# Editing a minibinder against cyclic pyranopterin monophosphate synthase

The target is cyclic pyranopterin monophosphate synthase.

Target sequence: MYSHLDAQNRPAMVDVGDKPVTRRTAHAVATVALPAELGELLQDGEIATKKGPIFQTAILAGVMAAKRTSELVPLCHAIALEDCRLEIVPHADRGEIAVHCRVRAEAKTGVEMEALTGASVAALAVYDMAKAVSHGIVIKEIRLLEKTGGKSDFRAA

Starting binder sequence: VSVDINMTEEGLYNKEEHEKALKLLKNVGYKPEFKEVIELLEEVIRTRDIEVFKKLKEAWYKI

Computed backbone of the complex, before any changes:
């Protein structure tokens, strides 16, 4: 008789998919320093260039990257995001923009990598769109600000 | 500026967010993979039909 079978014949090892599906959220931010000549081009929440609008292009790039995180981060499973919000907030007093990525899903794993990926790739798209104007762009920091719905929640100080 | 395509039933009724998403996709969504999503989003905005929204959700998930 096989030792992995019990009286109810319910295999304990069959529960690969028994993790609960819960509502998972995450929020990440990329902080990008913009040289003054780029900051001076900001109008109505956007910087327009010959190549097109910088912030709108970066937002779409970030959303698509977040959706495709499992293609970029080998140990991440694909997650169907219910909500992915990219927002770019200028901070003229610091010569910076904050690229926020907020995601939500019903999933068995957290979505912090999707949020980080979205913010990261949006920041790269800002760099790519703006480099014809200035090479002085610096992606200063990419960090997780919050995650919920897993074993434990996280919020940055 | 933000983009949100909310894939819940609540998202179906958020016309303003759908209009923002459509405007963004029409402006910068050049690649052919966005064509079906744009068309379905236009139809969802026009009709508010749950069956069209389900098709939009599926098309969005694929890309």
């Amino acid at each position: 008789m096989y030792s992995h079978l019990d009286a109810q014949n319910r295999p304990a090892m069959v529960d690969v998919g028994d993790k609960p599906v819960t509502r998972r959220t995450a929020h990440a931010v990329a902080t990008v320093a913009l040289p003054a000549e780029l900051g001076e081009l900001l109008q109505d929440g956007e910087i327009a260039t010959k190549k097109g609008p910088i912030f709108q292009t970066a937002i779409l790039a970030g959303v698509m990257a977040a959706k495709r995180t499992s293609e970029l981060v080998p140990l991440c499973h694909a997650i169907a995001l219910e909500d992915c919000r990219l927002e770019i907030v200028p901070h003229a007093d610091r010569g910076e923009i904050a690229v926020h990525c907020r995601v939500r899903a019903e999933a068995k794993t957290g979505v912090e990598m999707e949020a980080l990926t979205g913010a990261s790739v949006a920041a790269l798209a800002v760099y790519d769109m703006a480099k014809a104007v200035s090479h002085g762009i610096v992606i200063k920091e990419i960090r997780l600000l919050e995650k919920t719905g897993g074993k434990s929640d996280f919020r940055a100080a | 500026v933000s983009v949100d395509i909310n894939m819940t039933e609540e998202g179906l009724y958020n016309k303003e967010e759908h209009e923002k998403a459509l405007k963004l996709l029409k402006n910068v969504g050049y690649k052919p993979e966005f064509k079906e999503v744009i068309e379905l989003l236009e139809e969802v905005i026009r009709t508010r039909d749950i069956e069209v929204f389900k098709k939009l959700k599926e098309a969005w998930y694929k890309i």

All structures and effects described here come from computational prediction, and none has been measured.

## D to S at position 4

The first candidate changes binder D to S at position 4, and predicted binding moves upward. In the binder's first strand, D4 forms a salt bridge with target R85. Serine gives that up, stays against R85 and hydrogen bonds to target D83. Binder I5 gains a backbone hydrogen bond with target C84, while binder N6 and L24 reach target D83 and I59, respectively. A small, neutral residue may fit better beside the acidic D83, letting the two strands pair. This candidate becomes the baseline.

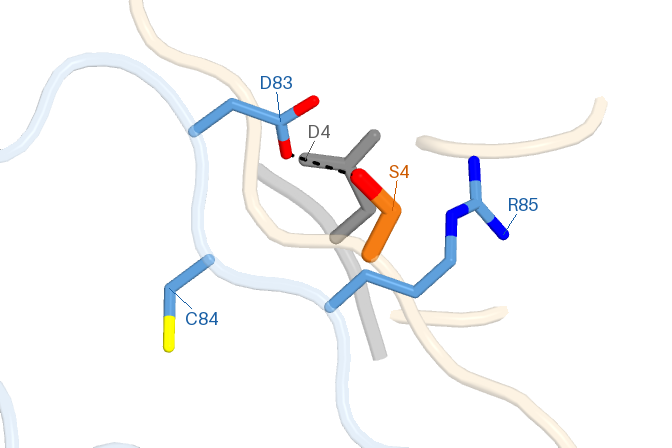
D to S at position 4 with target D83, C84 and R85, showing the old side chain in gray, the new one in orange and target residues in blue. Only one of the repeated predictions is pictured each time, with dashes for its possible hydrogen bonds; the discussion ignores those that don't recur across predictions.

## I to T at position 5

With I to T at position 5, predicted binding weakens sharply. Binder I5 rests against target V63 and pairs its backbone with C84. Threonine still hydrogen bonds to the C84 backbone but loses V63, and binder F34 and W60 both leave target M64. The strand probably needs a hydrophobic anchor here, which the smaller, polar threonine supplies poorly. The baseline keeps I5.

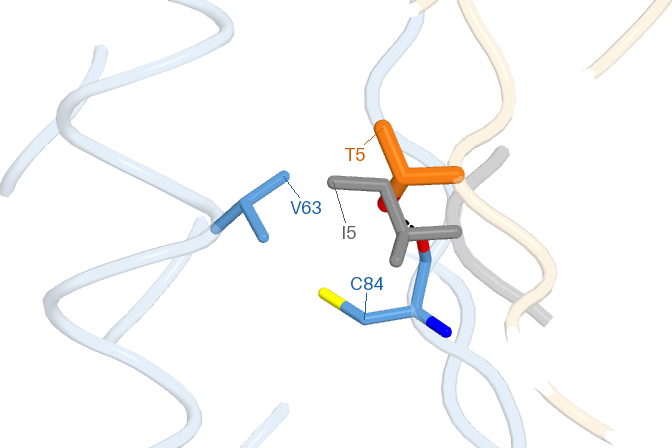
I to T at position 5, with target V63 and C84.

## M to F at position 7

Against the baseline, M to F at position 7 is predicted to bind about equally well. Both versions of this binder loop residue make a backbone hydrogen bond with target E82. That bond needs no particular side chain, which may explain the tolerance. M7 stays.

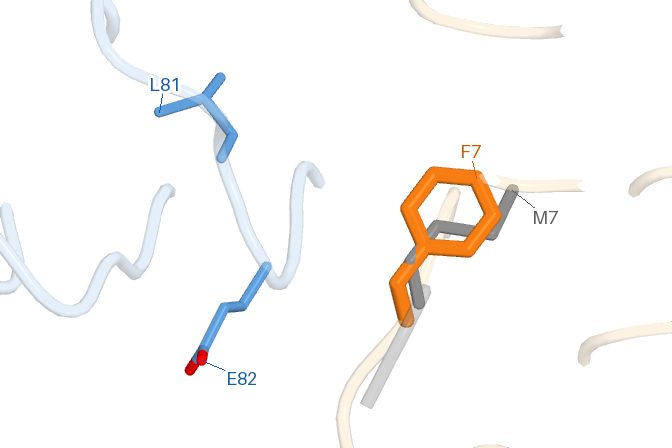
M to F at position 7, with target L81 and E82.

## I to G at position 63

Changing I to G at position 63 greatly hurts predicted binding. I63, the binder's last residue, lies against target M64 and hydrogen bonds through its backbone to target R68. Glycine maintains neither contact. The hydrophobic side chain likely holds the chain end in place, so removing it costs the backbone bond too. The edit is dropped.

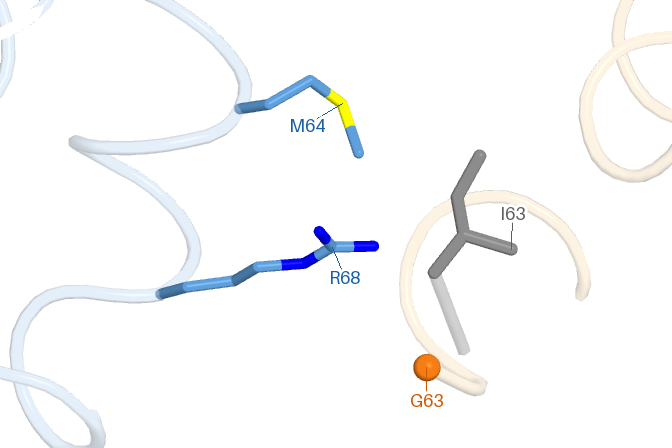
I to G at position 63, with target M64 and R68.

## E to Y at position 17

For E to Y at position 17, the predicted direction is steeply downward. From the binder's second helix, E17 forms a salt bridge with target R85, whereas tyrosine finds no lasting partner. The backbone bond between binder I5 and target C84 also disappears. An acid near R85 may help seat the neighboring strand. E17 is retained.

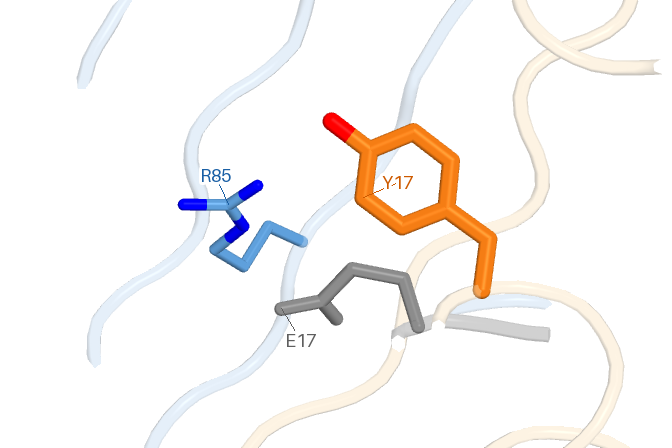
E to Y at position 17, with target R85.

## S to N at position 4 and N to Y at position 27

With S to N at position 4 and N to Y at position 27, modelled binding becomes much weaker. Binder N4 still touches target R85 but lacks serine's hydrogen bond to D83. In the second helix, binder Y27 trades a hydrogen bond to target Q56 for packing against P53 and Q56. Either lost bond could matter, and the edits cannot be judged separately. Neither is kept.

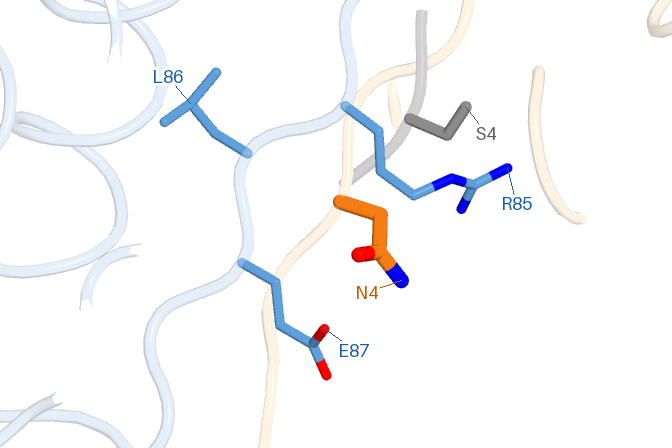
S to N at position 4, with target R85, L86 and E87 and the old binder superimposed on the new pose.

## V to Q at position 1 and I to V at position 45

Combining V to Q at position 1 with I to V at position 45 gives better predicted binding than the baseline. Binder Q1 preserves valine's contact with target I59 and its backbone pairing with I88. Its polar amide can also hydrogen bond, and bonds appear to target E46 and the G45 backbone. Binder position 45, in the third helix, stays clear of the target with either residue.

The new bonds make Q1 the likelier contributor, although it is not tested alone. Binder S4 loses its bond to target D83, so that bond seems dispensable. Both edits enter the baseline.

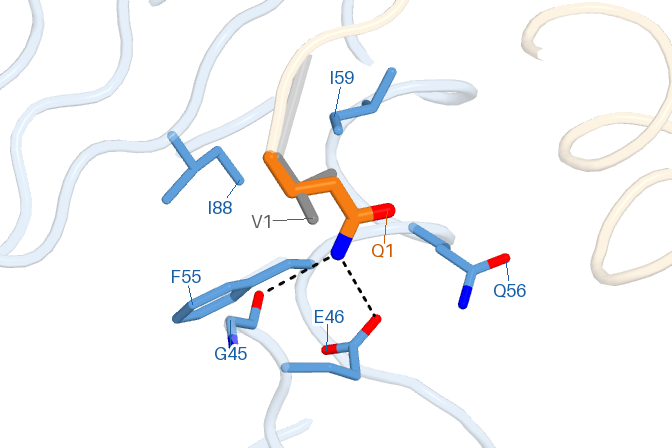
V to Q at position 1, with target G45, E46, F55, Q56, I59 and I88.

## E to K at position 17 and I to E at position 50

Together, E to K at position 17 and I to E at position 50 hurt predicted binding badly. In this baseline, binder E17 only grazes target R85, and lysine instead brushes D83. Binder position 50, in the fourth helix, has no persistent target contact either way. Binder Q1 loses target G45 and I59, and binder M7 loses its backbone bond to target E82. A positive charge near R85 may unsettle the strand, but the pairing leaves the cause uncertain. The baseline stands.

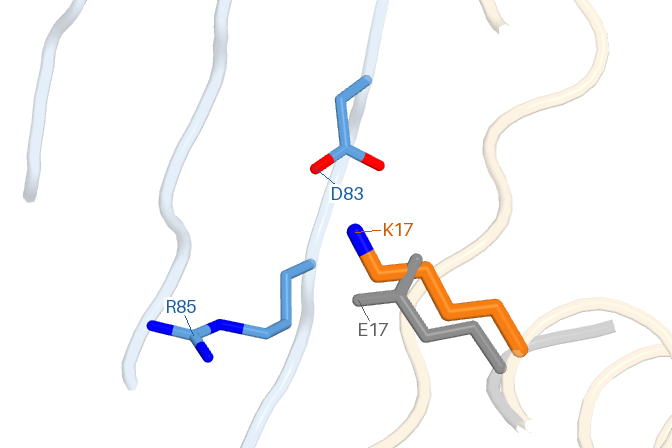
E to K at position 17, with target D83 and R85.

## S to R at position 2

S to R at position 2 sends predicted binding downward. Binder S2 hydrogen bonds to target R85 and touches E87. Arginine keeps the E87 contact but places a positive charge beside R85, and binder Q1 loses its bond to target G45. Repulsion plausibly outweighs any attraction to E87. S2 remains.

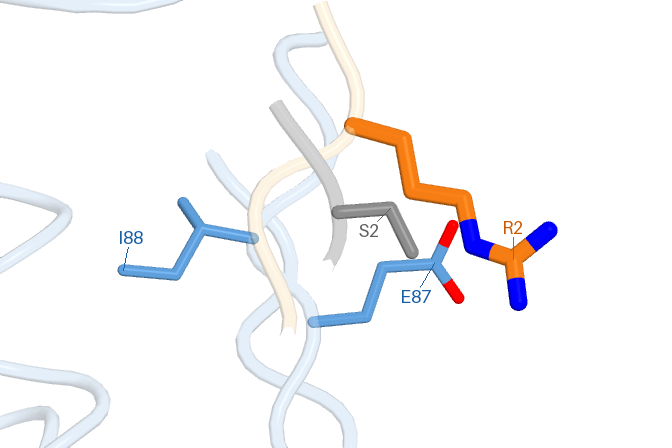
S to R at position 2, with target E87 and I88 and the old binder superimposed on the new pose.

## S to H at position 4

With S to H at position 4, predicted binding weakens. Binder H4 keeps serine's contact with target R85 and adds packing and a hydrogen bond to D83. However, binder Q1 and Y61 lose their bonds to the backbones of target G45 and L81. The ring may shift the binder, making a local gain costly elsewhere. Serine, the smallest residue tried here, stays.

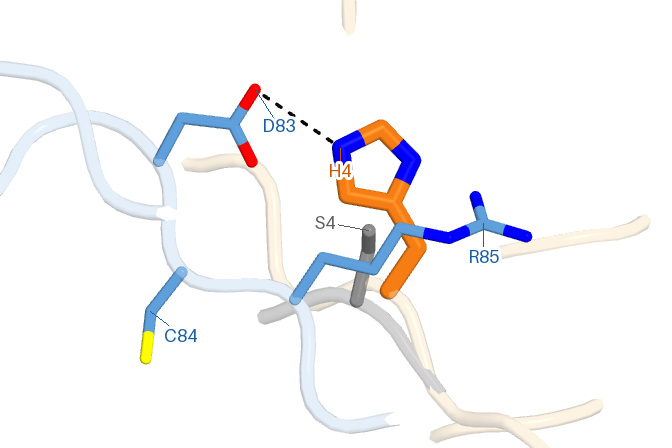
S to H at position 4, with target D83, C84 and R85.

## V to Q at position 28 and W to Y at position 60

Relative to the baseline, V to Q at position 28 with W to Y at position 60 is predicted to be far worse. Binder V28 nestles among target P53, Q56, T57 and L60, while binder W60 covers target V63, M64 and K67. The candidate cannot be placed reliably, so its contacts are unknown. Both edits reduce hydrophobic character over a largely nonpolar surface, and either could be responsible. Both are discarded.

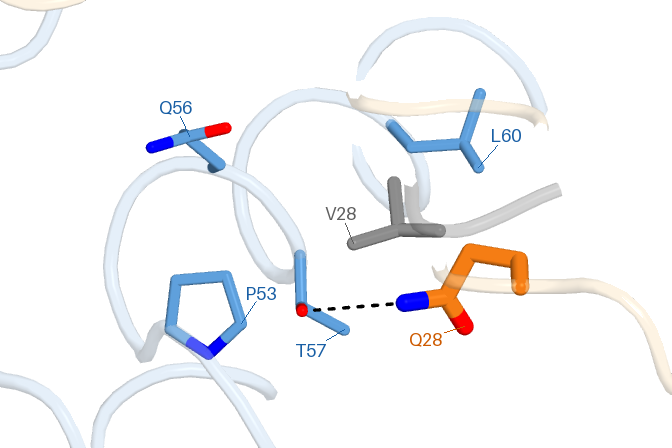
V to Q at position 28, with target P53, Q56, T57 and L60.

## H to N at position 18 and I to E at position 50

The pairing of H to N at position 18 and I to E at position 50 neither helps nor hurts predicted binding appreciably. Neither helical position engages the target consistently, before or after. Binder S4 and N6 gain hydrogen bonds to target D83 without evident benefit. Because binder E50 is tolerated here, K17 becomes the likelier cause of the earlier decline. The baseline is unchanged.

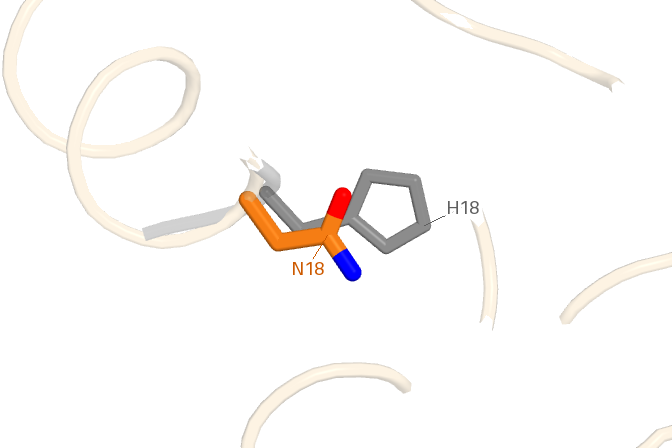
H to N at position 18, with no target residue near enough to draw.

## N to E at position 27 and E to P at position 33

For N to E at position 27 with E to P at position 33, predicted binding falls a long way. In the baseline, binder N27 hydrogen bonds to target Q56, and binder E33 forms a salt bridge with target R68. The candidate's position on the target is too uncertain to read. Proline cannot form that bridge and may disturb the third helix, though E27 could also contribute. Neither edit advances.

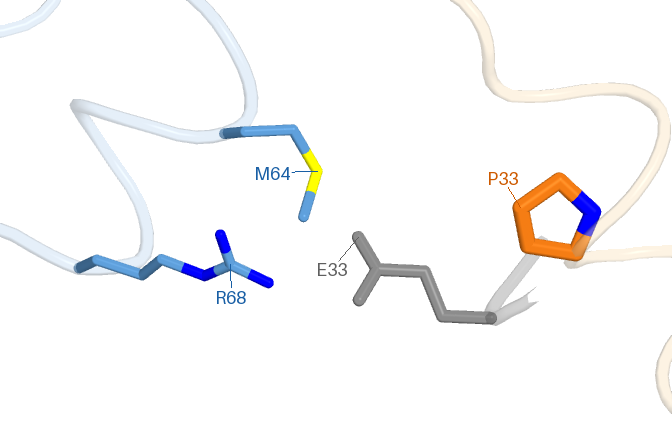
E to P at position 33, with target M64 and R68 and the candidate superimposed on the earlier design's pose.

## V to E at position 3

With V to E at position 3, predicted binding drops markedly. Binder V3 touches target I59 and pairs its backbone with L86. Glutamate still reaches I59, but the pairing goes, as do the contacts from binder Q1 to target G45, I59 and I88. A charge against this hydrophobic surface probably loosens the start of the strand. V3 is kept.

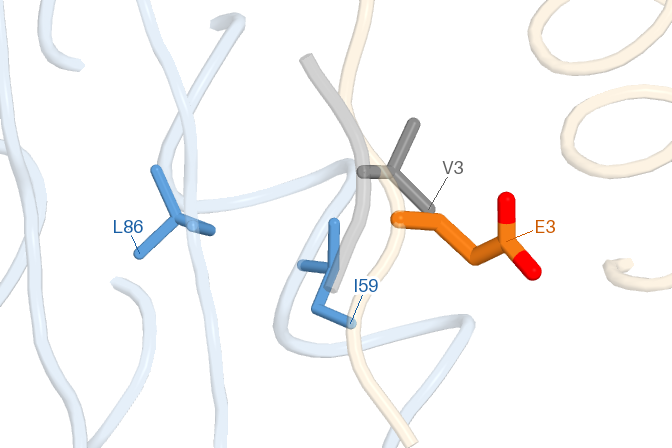
V to E at position 3, with target I59 and L86.

## V to Y at position 28 and Y to I at position 61

A candidate with V to Y at position 28 and Y to I at position 61 is predicted to bind far less well than the baseline. Binder Y28 hydrogen bonds to target T57 and touches L60 but loses P53 and Q56, perhaps because it is too bulky. Binder I61 keeps target A80 but loses tyrosine's packing and hydrogen bond to L81. Both sites give up contacts, so neither can be singled out. The baseline holds.

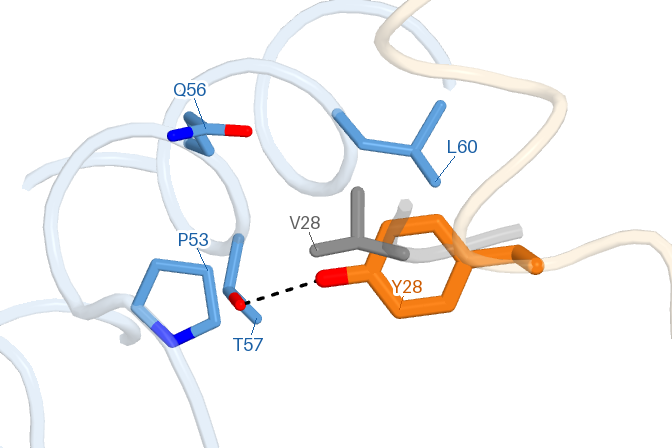
V to Y at position 28, with target P53, Q56, T57 and L60.

## T to E at position 8 and V to S at position 28

Changing T to E at position 8 and V to S at position 28 hurts predicted binding severely. Binder T8 lies against target E82, and binder V28 fills the patch by target L60. No dependable binding arrangement emerges for the candidate. Glutamate might repel E82, and serine offers little hydrophobic surface, but these effects are not separated. Both edits are dropped.

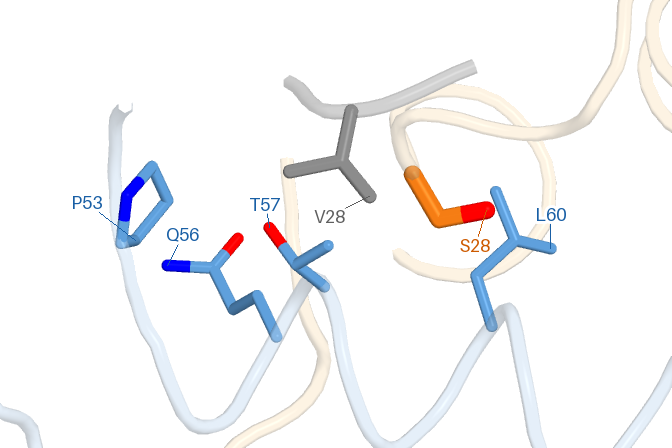
V to S at position 28, with target P53, Q56, T57 and L60 and the candidate superimposed on the earlier design's pose.

## What the target favors

The best design carries V to Q at position 1, D to S at position 4 and I to V at position 45. It is predicted to bind far better than the starting design, with a confidently modelled interface.

Final binder sequence: QSVSINMTEEGLYNKEEHEKALKLLKNVGYKPEFKEVIELLEEVVRTRDIEVFKKLKEAWYKI

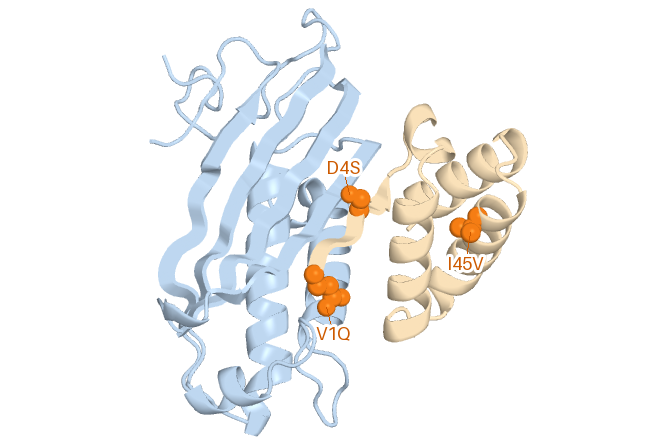
The whole final complex, with the target in pale blue, the binder in pale orange and side chains that differ from the start as orange spheres.

The predictions favor a binder strand that pairs through positions 1, 3, 5 and 7 with target I88, L86, C84 and E82. Binder positions 3 and 5 suit hydrophobic side chains facing target I59 and V63, while positions 2 and 4 suit small polar ones beside target R85. Glutamine appears useful at binder position 1, as does an acid at 17.

Along the target's helix, the predictions favor hydrophobic cover from binder L24, L25, V28, F34, W60 and I63. Of these, only I63 is tested alone, although every candidate replacing V28 fares much worse. Binder N27, E33 and Y61 add polar links to target Q56, R68 and L81.

The predictions argue against positive charge near target R85, bulk at binder position 4, polar replacements for the hydrophobic anchors, and local hydrogen bonds gained at the expense of the wider interface.